Target, phosphoribosylpyrophosphate synthetase from Sphingobacteriia: MSTNPHNYKNLLEAVDGLRNRGFTFDFQYQDSCLHCDKISEKFAADDLMITEYYRFEGMSDPEDSSVIYALESKDGHKGIIIDAYGAYSDEHISAFLSNVKVKD

Starting binder, a nanobody (VHH): EVQLVESGGGLVKPGGSLRLSCAASGFTLSYYPMAWFRQAPGKEREFVSKISIGGSTKYADSVKGRFTISRDNAKNSLYLQMNSLRAEDTAVYYCARNLGGFSDDYNIWGQGTLVTVSS

The two are predicted to dock like this:
């Protein structure tokens, strides 16, 4: 699967497109795990795989640069996580995701 | 259904304070840059404050040092603490969601909450 097979033009298109393809959970980083409010479950890096990711530059404000990751868990949950990227990214999210396997 | 609902506006004397709230539903607020704008009668809407996806903040020069934008991810809410209010701060205040990434466009707006600063 390519890293940008759908040519999303902006973050909102990517969110909508991924949700339509089953990535419906919103993951958030907390306490060395990803958390999803809908299911009260925590995911360690070994529980997850990055299947797709997309980067969007902040045109007027580089602090609005973003990256969206499509994630699948071992137990079949599909969701997203969104972070700023580059100099403004969250170092904890970046470190966590660096330990998550990326799908071929 | 995606929605933003502002609250906390009211009548206050110069030098006073108000805290505005903006409750988001239908989306995760922290995934997008969020902003406050205001519009006084007969004037164009103007930028007040912004919080980025990563949590950094920006302010219009006219409000720096007096206003503080913040968010609470657990409550899925955006806030604007307004201190040392002046007559020129009188306006309808709107919260708005940025499209994200590479646009200055805001695609979701609240209904607005009126702030009146008067003697």
């Amino acid at each position: 699967m390519s890293t940008n097979p759908h040519n999303y033009k902006n973050l909102l298109e990517a969110v909508d497109g991924l949700r339509n393809r089953g990535f419906t959970f919103d993951f958030q980083y907390q306490d060395s795990c990803l958390h999803c409010d809908k299911i009260s479950e925590k995911f360690a890096a070994d529980d997850l795989m990055i299947t797709e990711y997309y980067r969007f530059e902040g045109m007027s404000d580089p602090e609005d640069s973003s990256v969206i990751y499509a994630l699948e868990s071992k137990d079949g949950h599909k969701g997203i996580i969104i972070d700023a990227y580059g100099a403004y990214s969250d170092e904890h999210i970046s470190a966590f995701l660096s330990n998550v396997k990326v799908k071929d | 259904e995606v929605q933003l609902v502002e609250s906390g506006g009211g009548l206050v004397k110069p030098g006073g304070s108000l805290r505005l709230s903006c409750a988001a539903s239908g989306f995760t607020l922290s995934y997008y840059p969020m902003a406050w704008f205001r519009q006084a009668p007969g004037k164009e809407r103007e930028f007040v404050s912004k919080i980025s996806i990563g949590g950094s903040t920006k302010y219009a020069d006219s409000v720096k040092g007096r206003f503080t934008i913040s968010r609470d991810n657990a409550k899925n809410s955006l806030y604007l603490q307004m201190n040392s209010l002046r007559a020129e701060d009188t306006a309808v205040y709107y919260c708005a969601r940025n499209l994200g990434g590479f646009s200055d466009d805001y695609n979701i707006w609240g209904q607005g909450t009126l702030v009146t600063v008067s003697s």

The site on the target combined helical Leu11 and Leu12, strand residues including Asp26, Ile80 and Ile82, and an acidic stretch carrying Asp61, Glu63 and Asp64. The nanobody's CDR1 lay against the strands and leucines, CDR2 mainly faced the acidic stretch, and CDR3 reached Leu12 and the loop around Met59. Numbering is sequential along each chain and follows no antibody scheme. All structures and binding effects here were computed, not measured in a laboratory.

## Trial 1: Ser30

The starting design was the first template, and glutamine in place of its Ser30, in CDR1, was predicted to be damaging. The serine had only grazed target Gln28. The variant could not be placed reliably on the target, and so slight a contact does not explain why.

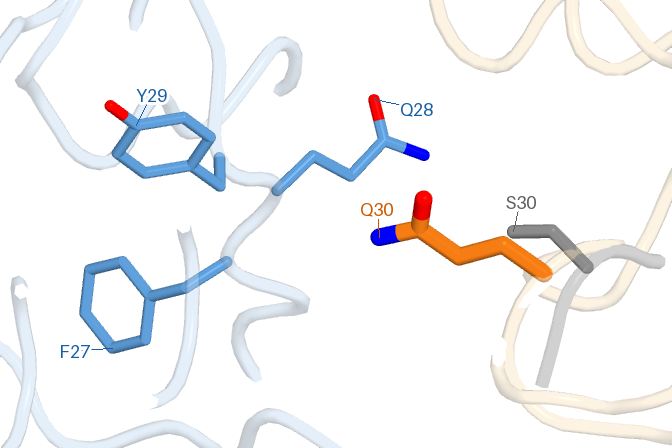
Glutamine (orange) in place of binder Ser30 (gray), with target Phe27, Gln28 and Tyr29 in blue. Here and below, any dashes link polar atoms that lie close in one sampled model; the discussion ignores those that don't recur across predictions.

## Trial 2: Tyr31, Gly54 and Ser56

With serine in place of Tyr31, asparagine in place of Gly54 and arginine in place of Ser56, the modelled interaction got weaker. In CDR1, Tyr31 had rested against target Asp26, Ile80 and Ile82 and hydrogen-bonded to the backbone of Phe27 and Ile80. In CDR2, Gly54 had brushed target Ala84 and Tyr88, and Ser56 had hydrogen-bonded to target Glu63. No dependable pose emerged. Losing the ring is a plausible cause, though not one isolated here.

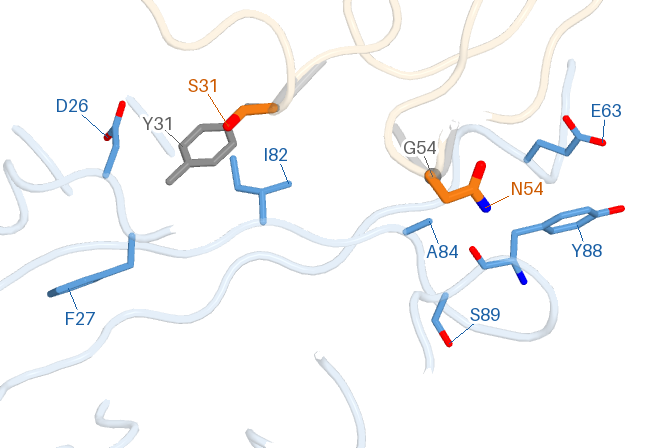
Serine and asparagine in place of binder Tyr31 and Gly54, overlaid on the template's pose near target Asp26, Ile82, Ala84 and Tyr88.

## Trial 3: Lys50, Arg97 and Leu99

Arginine in place of Lys50, with phenylalanine in place of both Arg97 and Leu99, was computed to be unfavorable. Lys50 in CDR2 had formed salt bridges with target Asp61 and Asp64. In CDR3, Leu99 had leaned on target Leu12, which the binder's Arg97 scarcely reached. The variant's position was uncertain, so the responsible substitution could not be identified.

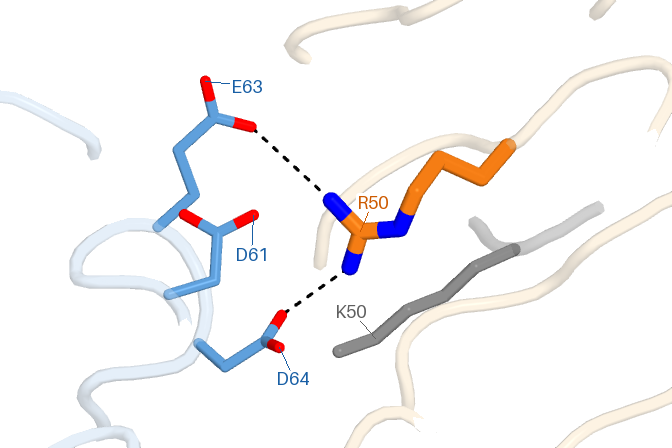
Arginine in place of binder Lys50, beside target Asp61, Glu63 and Asp64.

## Trial 4: Phe102

Glutamate in place of Phe102, in CDR3, was predicted to be advantageous, and this variant became the template. The phenylalanine had lain against target Lys9, Asn10, Phe56 and Met59, with a backbone hydrogen bond to Glu57, whereas the glutamate merely skimmed Lys9. Binder Leu99 gained a backbone hydrogen bond with target Leu12, and binder Tyr31 took over from Thr28 in bonding to target Asp26. Hydrogen bonds to the backbone of target Phe27 and Gly58 were lost. Attraction to the lysine or a resettled CDR3 may have helped, but the contacts do not clearly explain the gain.

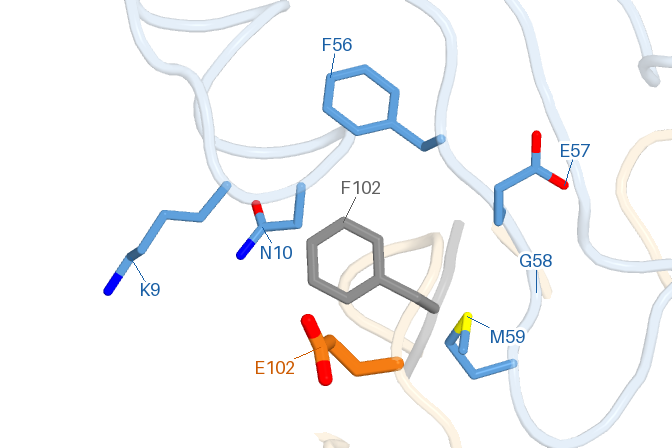
Glutamate in place of binder Phe102, among target Lys9, Asn10, Phe56 and Met59.

## Trial 5: Pro33, Ile53 and Ser103

Alanine in place of Pro33, serine in place of Ile53 and aspartate in place of Ser103 made the modelled interaction much weaker. Each CDR had a contact altered: Pro33 with target Asp64, Ile53 with target Ile82 and Asp83, and Ser103 through its hydrogen bond to target Ser60. No clear binding mode remained, perhaps because nonpolar packing was removed and negative charge added near the acidic stretch.

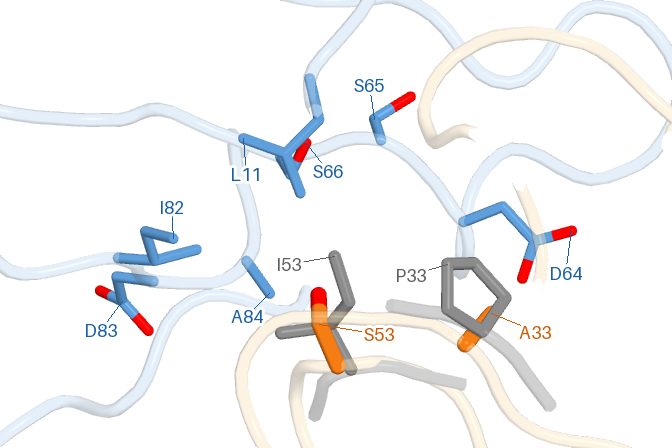
Serine and alanine in place of binder Ile53 and Pro33, near target Asp64, Ile82 and Asp83.

## Trial 6: Tyr31

On its own, aspartate in place of Tyr31 was predicted to be severely damaging. The ring had covered target Asp26, Ile80 and Ile82, and without it the nanobody found no convincing pose. A short carboxylate probably covered the isoleucines poorly and repelled Asp26.

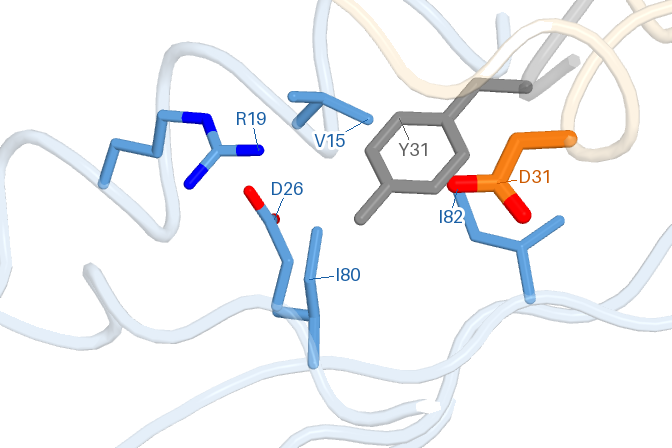
Aspartate in place of binder Tyr31, facing target Asp26, Ile80 and Ile82.

## Trial 7: Tyr31, Tyr32 and Ile53

The combination of methionine in place of Tyr31, leucine in place of Tyr32 and tyrosine in place of Ile53 was computed to be unfavorable. Tyr32 in CDR1 had sat against target Leu11 and Leu12, while the other two had shared target Ile82. The new contacts could not be established, but hydrophobic character alone apparently did not suffice across these positions.

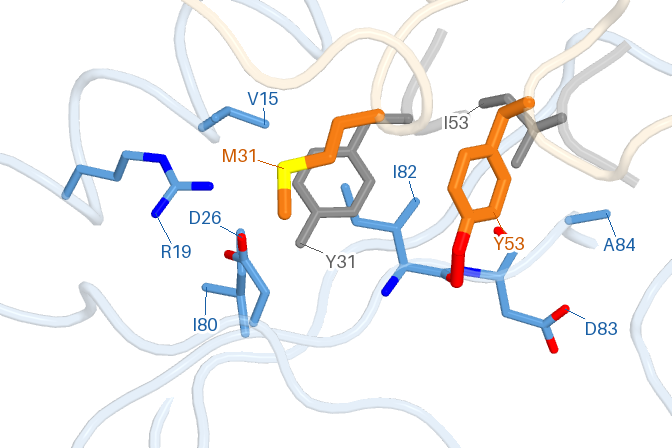
Methionine and tyrosine in place of binder Tyr31 and Ile53, with target Asp26, Ile80, Ile82 and Asp83.

## Trial 8: Ile53

When tyrosine in place of Ile53 was the only substitution, the modelled interaction got far weaker. This CDR2 isoleucine had fitted against target Ile82 and Asp83. A long ring may have been too bulky there, although the variant gave no trustworthy pose in which to check.

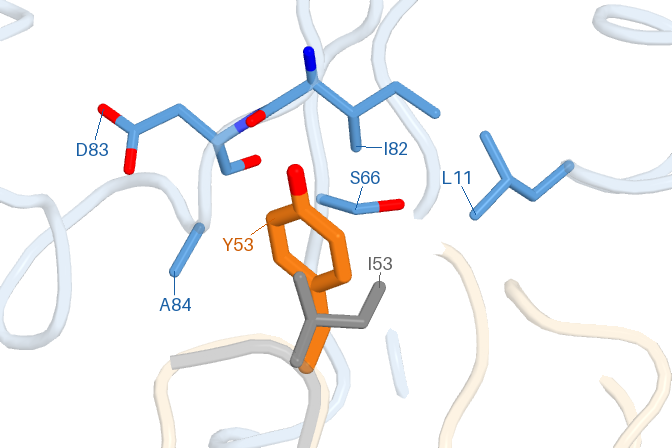
Tyrosine in place of binder Ile53, next to target Ile82, Asp83 and Ala84.

## Trial 9: Lys50

Asparagine in place of Lys50 was predicted to be tolerated, with no real gain, and the template was kept. The salt bridges to target Asp61 and Asp64 disappeared, and the asparagine found no lasting partner. Binder Ile53 picked up target Ala84, while binder Tyr32 lost target Leu11. The lysine's salt bridges therefore seemed dispensable.

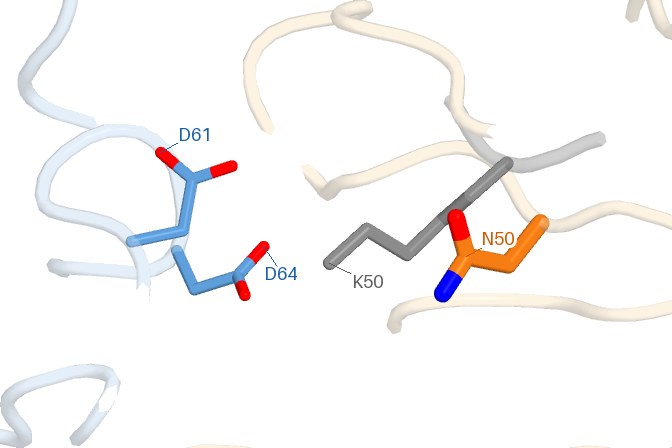
Asparagine in place of binder Lys50, opposite target Asp61 and Asp64.

## Trial 10: Tyr31, Lys58 and Leu99

Together, aspartate in place of Tyr31, proline in place of Lys58 and tryptophan in place of Leu99 were computed to be highly unfavorable. Lys58 in CDR2 had formed a salt bridge with target Asp61, and binder Leu99 had nestled against target Asn10 and Leu12. The variant's placement was unresolved. The aspartate alone had already been very costly, so the other two cannot be judged.

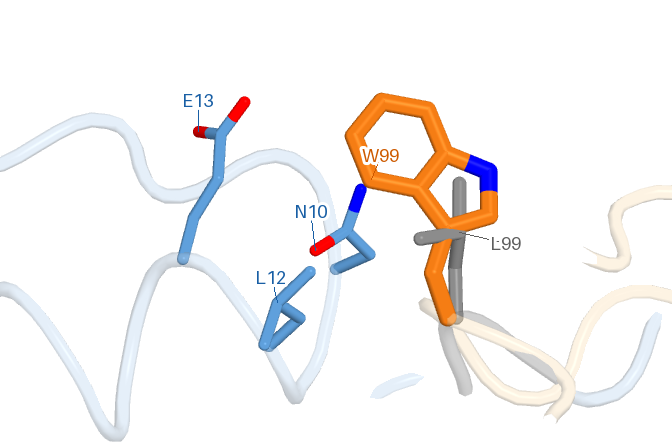
Tryptophan in place of binder Leu99, overlaid on the template's pose near target Asn10, Leu12 and Glu13.

## Trial 11: Ser52

Aspartate in place of Ser52, in CDR2, left the modelled interaction much weaker. The small, neutral serine had been tucked against target Glu63. The variant did not settle into a reliable pose, most likely because its new carboxylate was repelled by target Glu63 and Asp64.

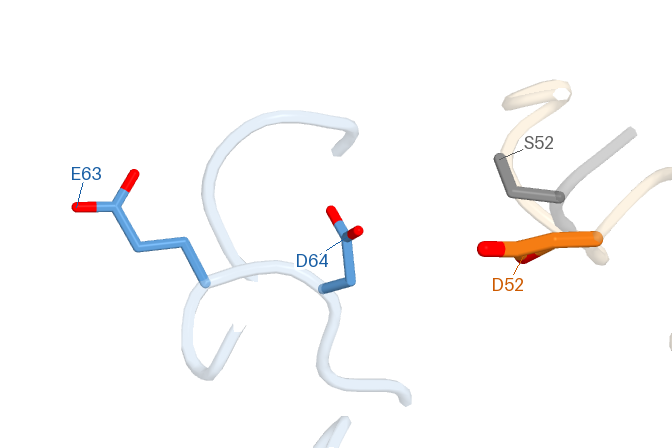
Aspartate in place of binder Ser52, beside target Glu63 and Asp64.

## Trial 12: Gly100

Proline in place of Gly100, in CDR3, was computed to be favorable and joined Glu102 in the template. Where glycine had only brushed target Asn10 and Leu11, the proline ring pressed against Leu11. Binder Thr28 regained its hydrogen bond to target Asp26 and met target Gln28, while binder Tyr31 switched its bond from that aspartate back to the target's Phe27 backbone. Binder Leu99 lost its backbone bond to target Leu12. Added nonpolar contact and a stiffer loop could both have contributed.

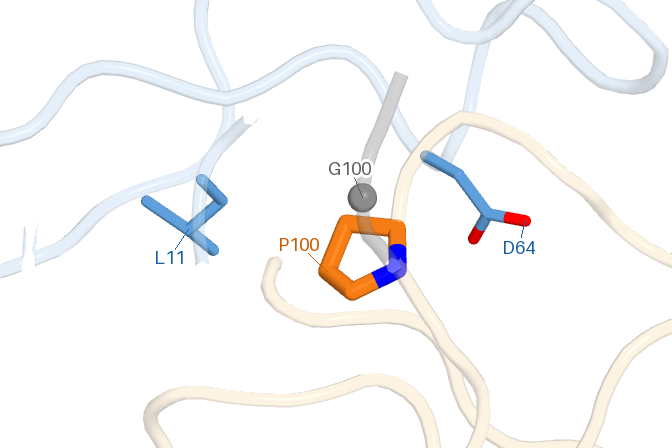
Proline in place of binder Gly100, with target Leu11 and Asp64.

## Trial 13: Tyr31, Ser56 and Pro100

A variant with glutamine in place of Tyr31, lysine in place of Ser56 and leucine in place of Pro100 had a far weaker modelled interaction. It gave up the ring on target Asp26 and Ile80 through Ile82, the hydroxyl bonded to target Glu63, and the proline against target Leu11. With no credible pose, the cost could not be divided among them.

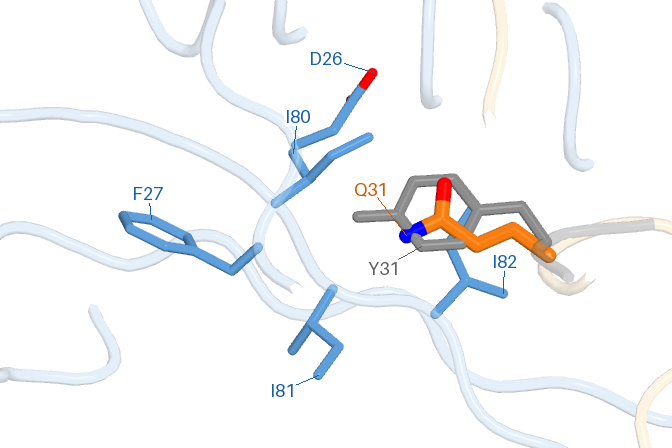
Glutamine in place of binder Tyr31, near target Asp26, Phe27, Ile80, Ile81 and Ile82.

## Trial 14: Lys50

Aspartate in place of Lys50 was predicted to be very damaging. It put a negative charge where lysine had paired with target Asp61 and Asp64, and the complex became ill-defined. Since neutral asparagine had been tolerated, repulsion is a likelier cause than the missing salt bridges.

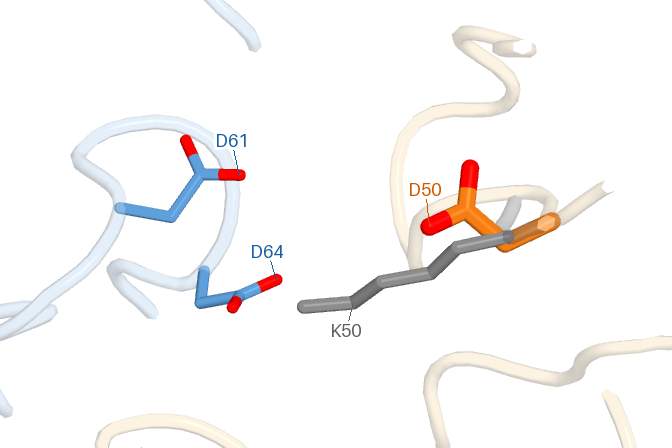
Aspartate in place of binder Lys50, facing target Asp61 and Asp64.

## Trial 15: Tyr32, Gly54 and Ser56

Histidine in place of Tyr32, methionine in place of Gly54 and lysine in place of Ser56 were computed to be strongly unfavorable as a set. The tyrosine had contacted target Leu12, the glycine had skirted target Ala84 and Tyr88, and the serine had bonded to target Glu63. The new arrangement was indeterminate. Poorer coverage of the leucine or crowding in CDR2 might have been responsible.

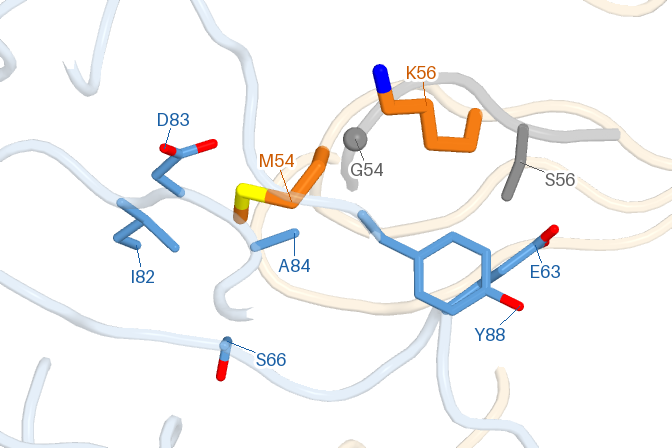
Methionine and lysine in place of binder Gly54 and Ser56, near target Glu63, Ala84 and Tyr88.

## Trial 16: Leu99

With valine in place of Leu99, the modelled interaction was essentially unchanged, and the template kept its leucine. Valine preserved the contact with target Leu12 and added Asn10. CDR3 gained hydrogen bonds to target Leu11, Glu57 and Ser60, while binder Thr28 lost touch with target Gln28. A smaller aliphatic residue thus appeared adequate, though the extra bonds brought no evident benefit.

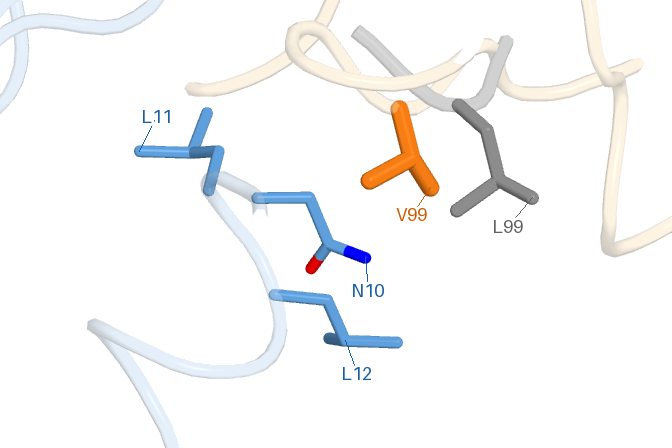
Valine in place of binder Leu99, alongside target Asn10, Leu11 and Leu12.

## Trial 17: Tyr31, Tyr32 and Ser103

Phenylalanine in place of Tyr31, tryptophan in place of Tyr32 and lysine in place of Ser103 were predicted to be highly advantageous, and all entered the template. Phe31 lost the tyrosine's hydrogen bonds to the target backbone but still covered target Asp26, Ile80, Ile81 and Ile82. Binder Trp32 spread across target Leu11, Leu12 and Val15, where tyrosine had reached only Leu12. The lysine, like the serine before it, hardly met target Ser60.

In CDR3, Leu99 gained target Asn10, Pro100 shifted from target Leu11 to Asp64, and Gly101 formed a backbone hydrogen bond with target Ser60. Broader hydrophobic coverage by the indole is an appealing explanation, and positive charge near the acidic stretch may have helped, but none of the substitutions was tested alone.

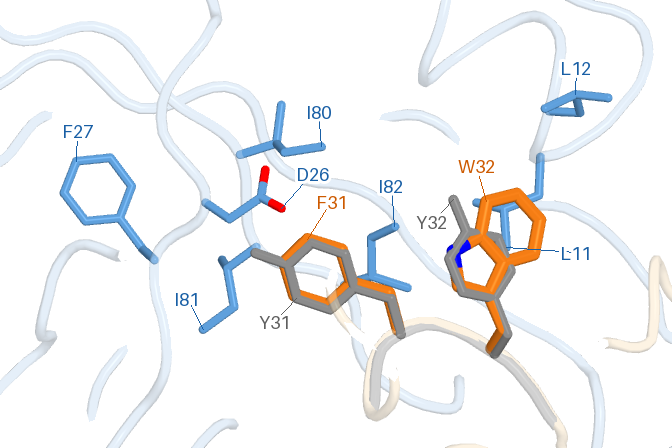
Phenylalanine and tryptophan in place of binder Tyr31 and Tyr32, with target Leu11, Leu12, Asp26, Ile80 and Ile82.

## Trial 18: Leu99

Phenylalanine in place of Leu99 made the modelled interaction weaker and was not kept. The ring met target Asn10 and Leu12 just as leucine had. However, binder Pro100 left target Asp64, binder Gly101 lost its hydrogen bonding to target Ser60, and binder Asp104 came close to the like charge of target Asp64. The bulkier residue seems to have displaced the rest of CDR3.

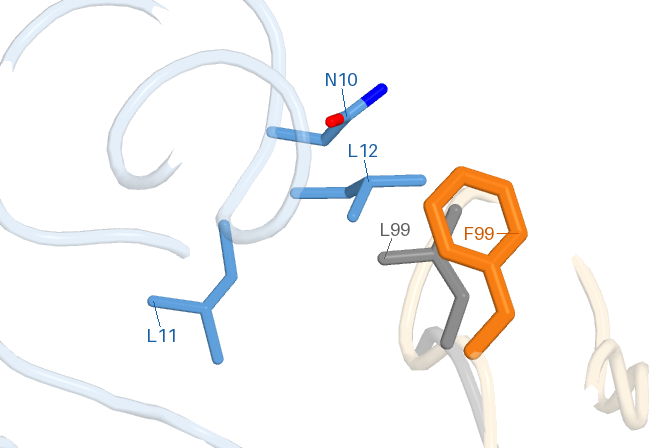
Phenylalanine in place of binder Leu99, beside target Asn10, Leu11 and Leu12.

## The best design

The design from trial 17 was the best overall, with a modelled interaction far stronger than at the start and a confidently predicted interface. It carried Phe31, Trp32, Pro100, Glu102 and Lys103.

Final sequence: EVQLVESGGGLVKPGGSLRLSCAASGFTLSFWPMAWFRQAPGKEREFVSKISIGGSTKYADSVKGRFTISRDNAKNSLYLQMNSLRAEDTAVYYCARNLPGEKDDYNIWGQGTLVTVSS

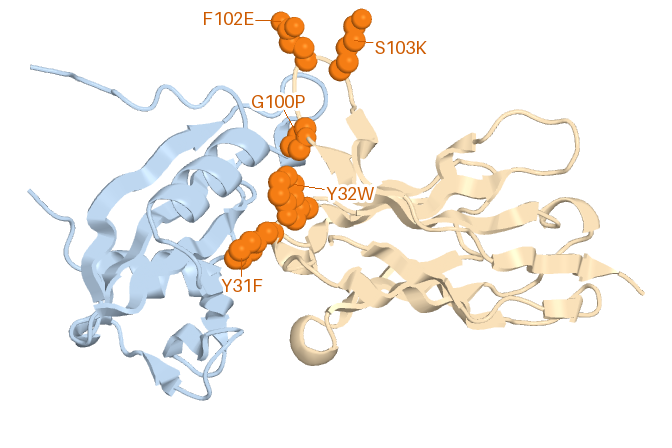
The whole final complex, with the target in pale blue, the binder in pale orange and the side chains that differ from the start as orange spheres.

## What the target wants from a binder

The predictions favored aromatic residues in CDR1 over the target's hydrophobic surfaces: binder Phe31 on target Ile80 through Ile82, and binder Trp32 on target Leu11, Leu12 and Val15. Every variant without a ring at position 31 fared worse, whereas the hydroxyl was expendable.

In CDR2, they favored isoleucine over tyrosine at position 53, and neutral or positive residues facing the acidic stretch. The best design kept Ser52 and Ser56 against target Glu63, and Lys50 and Lys58 in salt bridges, although asparagine also served at position 50. In CDR3, they favored leucine or valine at 99, proline at 100, and glutamate over phenylalanine at 102.

The clearest things to avoid were aspartate at binder positions 31, 50 or 52, each close to a target carboxylate, and aromatic bulk at 53 or 99.